The target is the CRISPR-associated endoribonuclease Cas2, from the Terrabacteria group.

Target sequence: MRYVIAYDIADDRRRYQVAKFLEGWGRRVQESVFECDLSTEELEKVSSHLKALMNASEDRCHIYRLCGECVPRRRALGLGDLEPEWAETVVT

Starting nanobody, numbered sequentially along the chain: QVQLQESGGGLVQPGGSLRLSCAASGSTSSILYMGWYRQPPGKQREWVATILNVDIPVYADSVKGRFAISRDNAKNTVYLQMNDLKPEDTAVYYCNAQQRGSDSWGQGTQVTVSS

All the structures and binding changes below are computational predictions, and none was observed in an experiment.

The first mutant combined Leu32Thr and Tyr33Asn in CDR1. Leu32 had rested on the target's Gly24, while Tyr33 lay against Phe21 and hydrogen-bonded to its backbone and to Trp25. The prediction flagged a large loss of affinity, with no reliable placement of the binder. Asparagine probably could not replace the tyrosine's ring and reach, though either mutation may have been responsible.

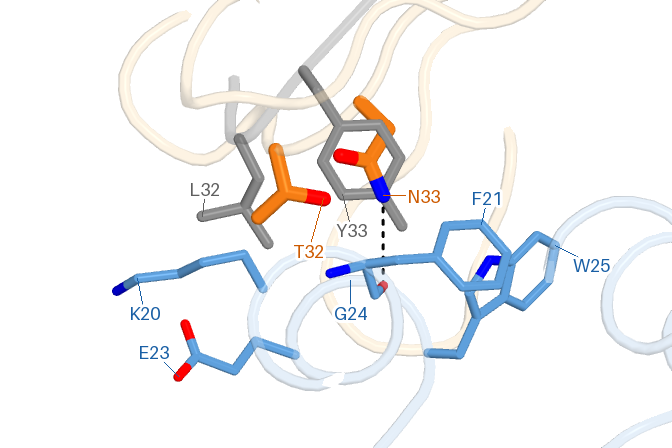
Leu32Thr and Tyr33Asn near the target's Phe21, Gly24 and Trp25, with old side chains gray, new ones orange and target residues blue. Dashes in these pictures mark polar contacts in a single prediction; the text goes by what most predictions agree on, which may be fewer bonds.

Gly101Thr changed a CDR3 residue whose backbone hydrogen-bonded to that of the target's Gly24. It produced no net change in predicted binding, so the starting design remained the baseline. The bond survived, but threonine added no contacts of its own. Elsewhere, the binder's Leu32 gained contact with Glu23, and its Asp103 lost a salt bridge to Lys45.

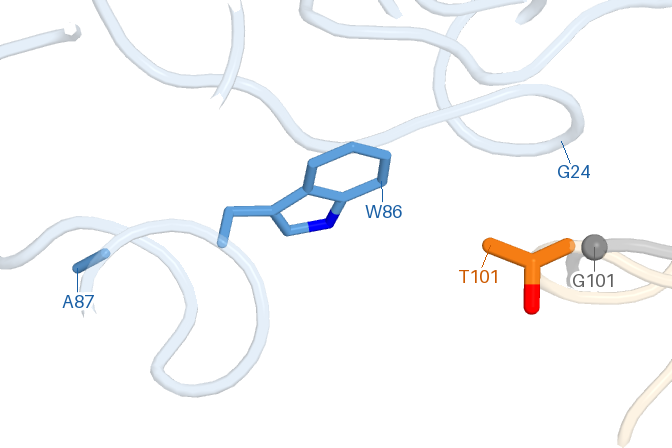
Gly101Thr beside the target's Gly24, Trp86 and Ala87.

Next came Val54Asn in CDR2 and Asp103Glu in CDR3. Val54 had no consistent contact, and Asp103 paired with the target's Lys45. This mutant was predicted to bind more tightly and became the baseline. Asn54 grazed the target's Tyr16, while Glu103 kept the salt bridge despite sitting near the negative Glu42. The longer acid may reach the lysine more comfortably, but the contacts do not clearly explain the gain.

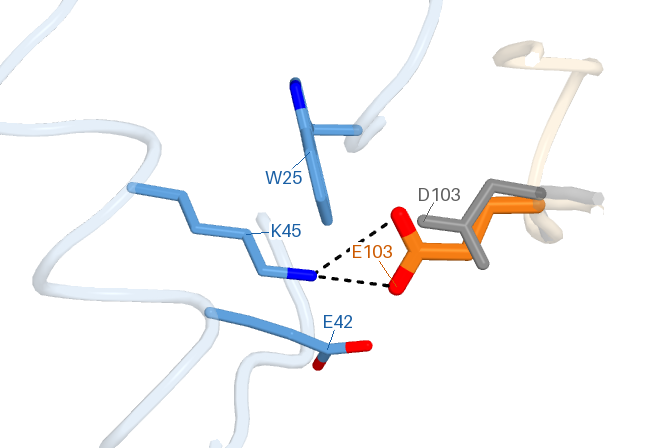
Asp103Glu with the target's Trp25, Glu42 and Lys45.

Val58Trp, at a CDR2 residue nestled against the target's Ala52 and Leu53, came with Glu103Asp, which shortened the partner of Lys45. Computed affinity fell steeply, and the binding mode became uncertain. Since aspartate had been tolerated in the starting design, the likelier culprit was tryptophan crowding the target's helix.

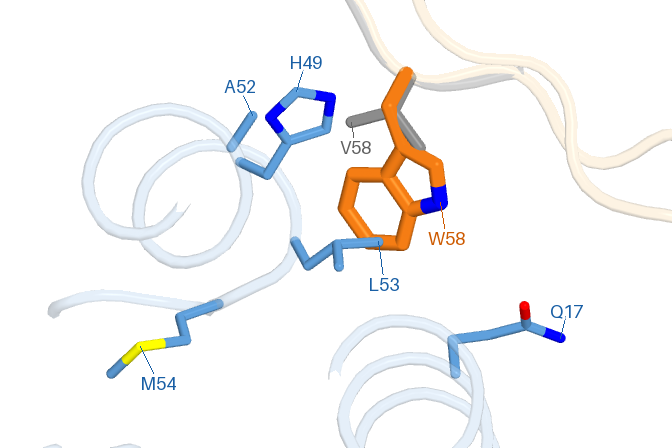
Val58Trp overlaid on the baseline pose near the target's His49, Ala52 and Leu53.

Asn54Trp and Glu103Val replaced the residue grazing the target's Tyr16 and the acid paired with Lys45. Together they produced a large predicted loss, leaving no trustworthy model of the complex. Valine cannot form a salt bridge, although the added bulk at 54 could also have mattered.

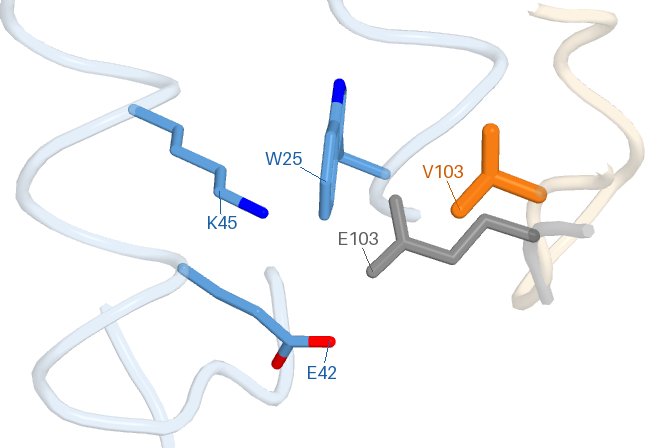
Glu103Val near the target's Trp25, Glu42 and Lys45.

Ile56Pro and Gln98Arg followed. Ile56 had leaned on the target's Gln17, and Gln98 hydrogen-bonded to the Gly24 backbone while lying against Gly24 and Trp25. The result was a much looser binder in the model, with no settled orientation. Proline may have distorted CDR2, or arginine may have been too long for the glutamine's niche.

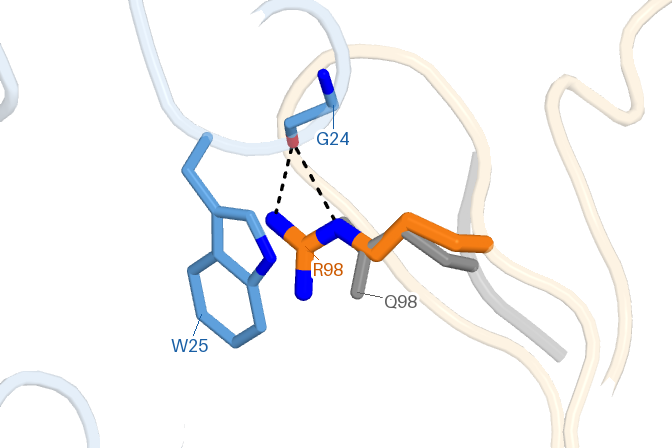
Gln98Arg beside the target's Gly24 and Trp25.

Leu32Asn altered a residue that only brushed the target's Glu23 and Gly24, and Arg100Gln altered one hydrogen-bonded to the Glu23 backbone. The forecast was a sharp drop in affinity, without a dependable structure. Losing a positive charge near a glutamate could have contributed, but such sparse contacts hardly explain the size of the drop.

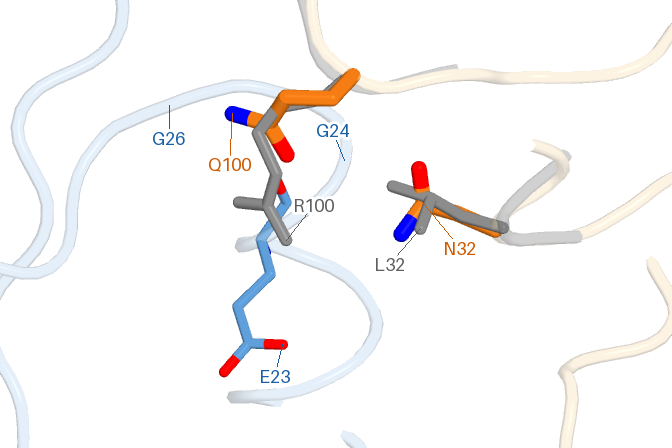
Leu32Asn and Arg100Gln near the target's Glu23, Gly24 and Gly26.

Val58Trp and Gln98Arg were then paired, replacing the valine on the target's Ala52 and Leu53 and the glutamine on Gly24 and Trp25. Predicted binding was far weaker, and the binder could not be placed with confidence. Both sites may lack room for larger residues, though neither mutation was tested alone.

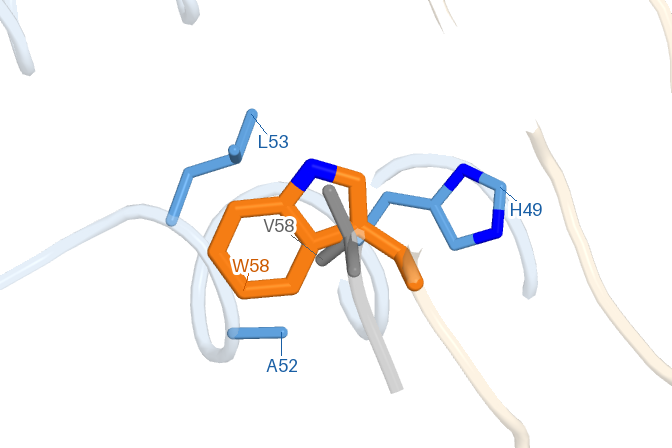
Val58Trp with the target's His49, Ala52 and Leu53.

Tyr33Glu exchanged the ring bonded to the target's Phe21 backbone and Trp25 for an acid, while Ile56His changed the residue resting on Gln17. This mutant was expected to bind much more loosely, and its pose was unresolved. A charged group is probably a poor substitute for a ring on this aromatic patch, though His56 may share the blame.

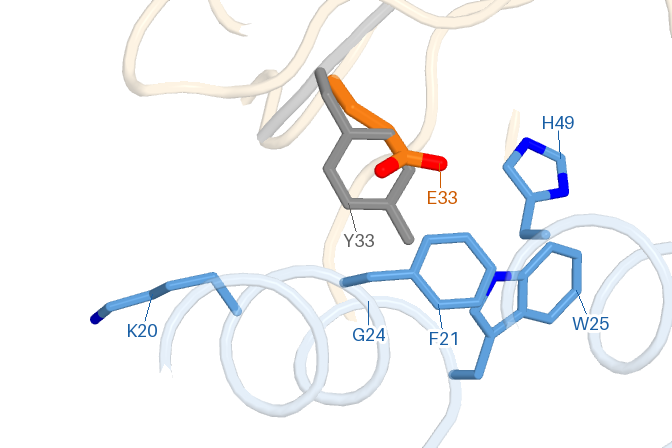
Tyr33Glu overlaid on the baseline pose near the target's Phe21, Gly24 and Trp25.

Leu52Phe enlarged a CDR2 residue that, in the baseline, sat against the target's Gln17. The prediction showed a large affinity gain, and this became the new baseline. Phe52 reached across the target's Gln17, Phe21 and Leu53, apparently filling a hydrophobic space between helices better than leucine had.

Other binder residues adjusted too. Asn54 gained a hydrogen bond to Gln17, Glu103 settled against Trp25, and Arg100 traded its bond to the Glu23 backbone for contact with Trp86.

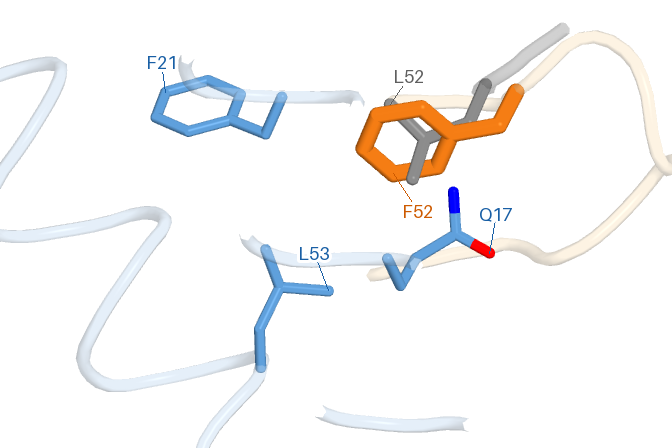
Leu52Phe among the target's Gln17, Phe21 and Leu53.

Leu32Tyr and Arg100Phe put rings in place of the leucine skimming the target's Glu23 and Gly24 and the arginine lying on Trp86. They caused a large loss in modelled binding, and no credible pose emerged. Rigid rings may fit this edge poorly, and the arginine's charge may have suited the nearby target glutamates.

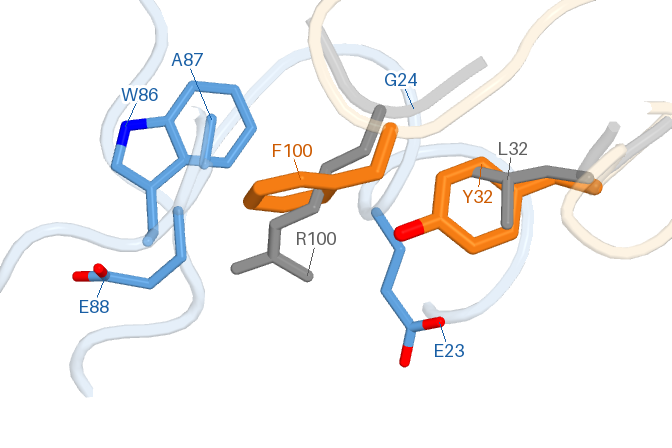
Leu32Tyr and Arg100Phe overlaid on the baseline pose near the target's Glu23, Gly24, Trp86 and Glu88.

Thr50Pro changed a residue that touched and hydrogen-bonded to the target's His49, and Ser102Asp changed one in glancing contact with Gly24. The mutant was a far weaker binder by prediction, with no clear docking position. Proline lacks the threonine's hydroxyl and could disturb its strand, although the new charge at 102 cannot be ruled out.

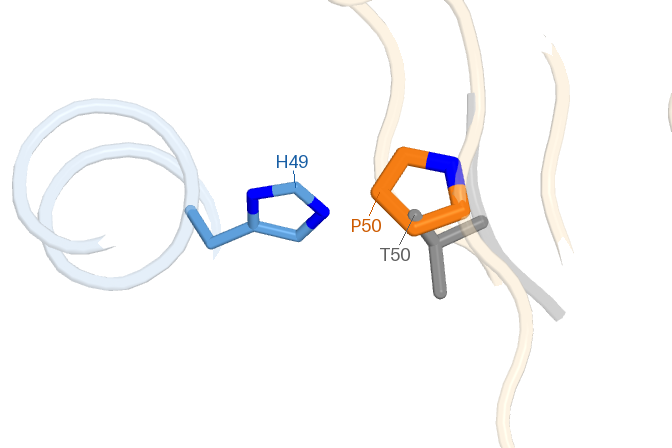
Thr50Pro overlaid on the baseline pose beside the target's His49.

Phe52Trp and Val58Arg enlarged the ring on the target's Gln17, Phe21 and Leu53 and the valine on Ala52 and Leu53. The model pointed to a severe affinity loss and gave no reliable complex. Tryptophan may have overfilled its space, or arginine may have brought unwelcome bulk and charge to a nonpolar patch.

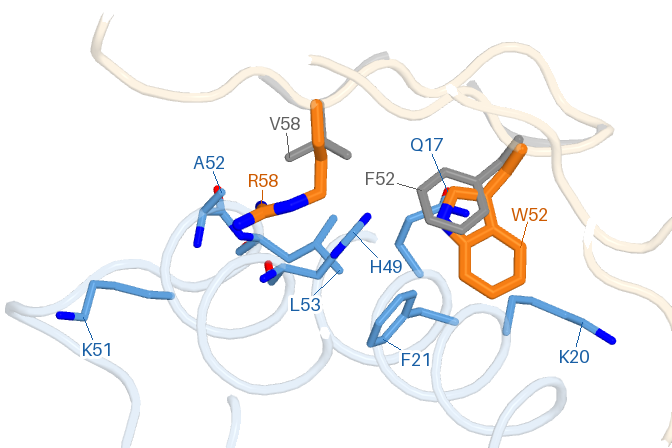
Phe52Trp and Val58Arg overlaid on the baseline pose near the target's Gln17, Phe21, Ala52 and Leu53.

Phe52Ser swapped that same ring for a small polar group. On its own, it greatly reduced predicted binding. Ser52 scarcely reached the target's Phe21, and the binder shifted. Its Tyr33 lost the hydrogen bonds to Phe21 and Trp25, and its framework Tyr37 left Lys45. New packing of CDR1 on Gly24 and Trp25 did not compensate, suggesting that the ring had helped hold the wider interface in place.

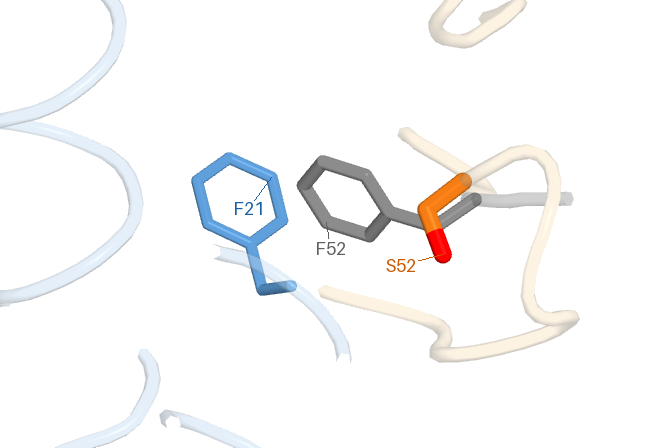
Phe52Ser near the target's Phe21, with the baseline binder overlaid on the mutant's pose.

Gln99Arg and Gly101Leu both centered on the target's Gly24, which Gln99 touched lightly and Gly101 held through a backbone hydrogen bond. The resulting binder was predicted to be tighter and took over as the baseline. Arg99 still only brushed Gly24, whereas Leu101 kept the backbone bond and packed against the target's Trp25, Trp86 and Glu88. The binder's Arg100 also bonded to the backbones of Glu23 and Gly26.

Leucine plausibly reached a surface that the shorter threonine had missed, but its contribution cannot be separated from that of Arg99.

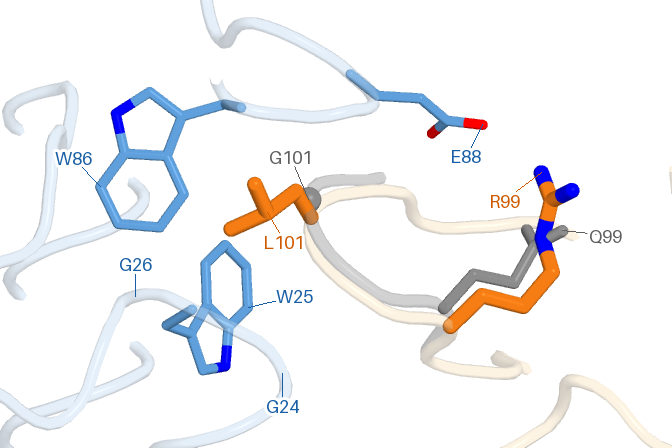
Gln99Arg and Gly101Leu near the target's Gly24, Trp25, Trp86 and Glu88.

Phe52Gly removed the side chain lying on the target's Gln17, Phe21 and Leu53. A large loss of affinity was predicted, and the binder no longer had a well-defined position. As with serine, the hydrophobic space was presumably left empty.

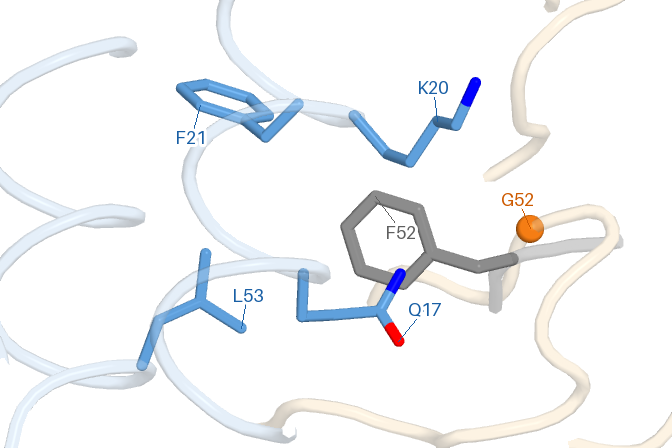
Phe52Gly overlaid on the baseline pose near the target's Gln17, Phe21 and Leu53.

Phe52Met and Val58Leu kept both residues hydrophobic where they flanked the target's Leu53. The pair lowered computed binding, though less drastically. Leu58 retained the contacts with the target's Ala52 and Leu53, while Met52 touched Lys20 and Phe21 but missed Gln17 and Leu53. A flexible chain may fill this space less well than a flat ring, although Leu58 could have contributed.

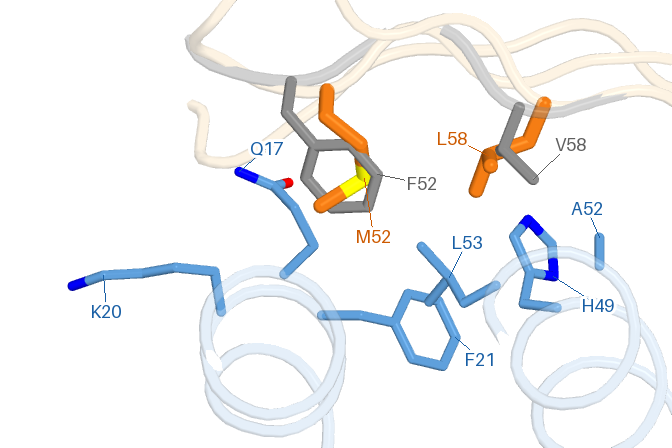
Phe52Met and Val58Leu near the target's Gln17, Lys20, Phe21, Ala52 and Leu53.

Thr50Arg replaced the hydrogen-bonding partner of the target's His49, and Tyr59Pro replaced a residue at the fringe of Ala52. The mutant was expected to be a much looser binder, and its placement was unreliable. Arginine may have crowded the histidine, or proline may have disrupted the binder's strand.

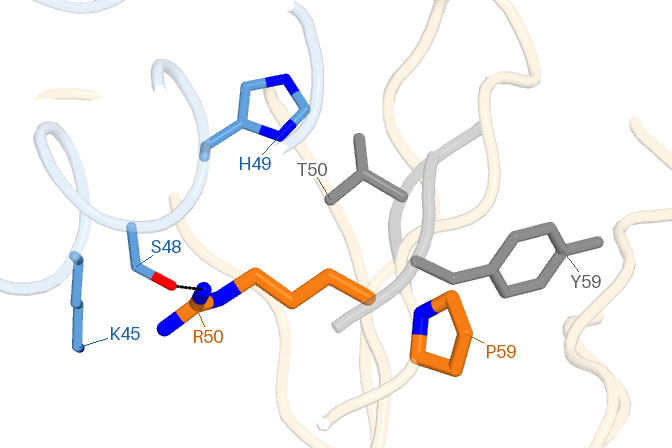
Thr50Arg and Tyr59Pro with the target's Lys45, Ser48 and His49.

Phe52Tyr added a hydroxyl to the ring on the target's Gln17, Phe21 and Leu53, while Gln98Val removed the amide bonded to the Gly24 backbone. The prediction was a steep fall in affinity, with no convincing bound structure. Burying the hydroxyl or losing the hydrogen bond could each account for it.

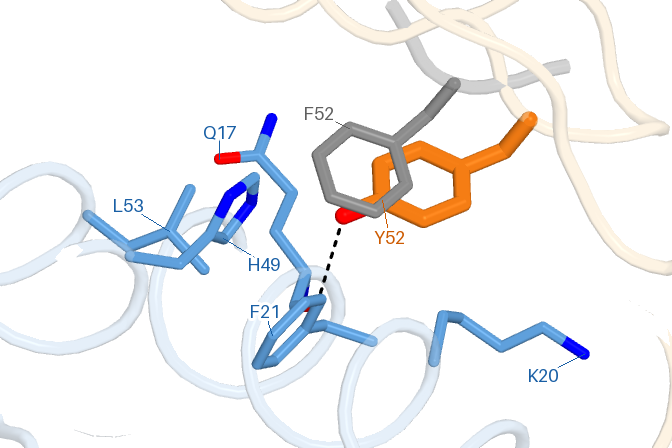
Phe52Tyr near the target's Gln17, Phe21 and Leu53.

The best design overall carried Leu52Phe, Val54Asn, Gln99Arg, Gly101Leu and Asp103Glu. It had a confidently modelled interface and was predicted to bind far more tightly than the starting nanobody.

Final sequence: QVQLQESGGGLVQPGGSLRLSCAASGSTSSILYMGWYRQPPGKQREWVATIFNNDIPVYADSVKGRFAISRDNAKNTVYLQMNDLKPEDTAVYYCNAQRRLSESWGQGTQVTVSS

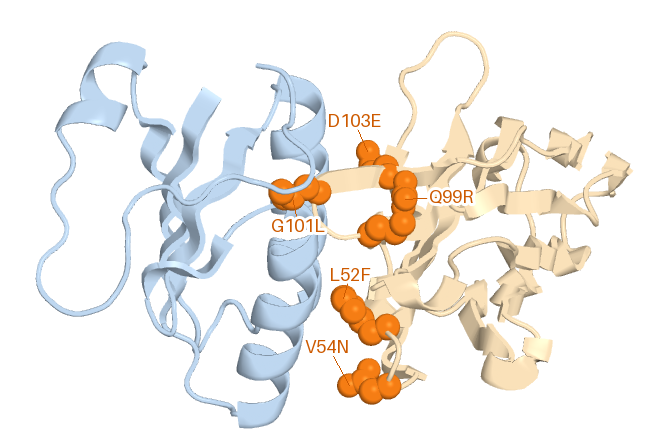
The final complex, with the target pale blue, the binder pale orange and the mutated side chains as orange spheres.

For this target, the predictions most clearly favor phenylalanine at binder position 52, filling the space among the target's Gln17, Phe21 and Leu53. Around it, they favor keeping Tyr33 on Phe21 and Trp25, a small hydroxyl-bearing Thr50 on His49, and compact hydrophobic residues at 56 and 58, with Asn54 bonding to Gln17. The framework's Trp47 and Tyr37 also lay against the target's helix, at His49 and Lys45 respectively, but were never varied.

In CDR3, the predictions favor Gln98 and Arg100 bonding to the target's backbone around Gly24, a leucine at 101 reaching Trp25 and Trp86, and an acid at 103 paired with Lys45. They argue against small residues at 52. More tentatively, because these changes came in pairs, they disfavor bulky residues at 58, prolines in CDR2, and replacing the side chains that hydrogen-bond to the target at 33, 50 and 98.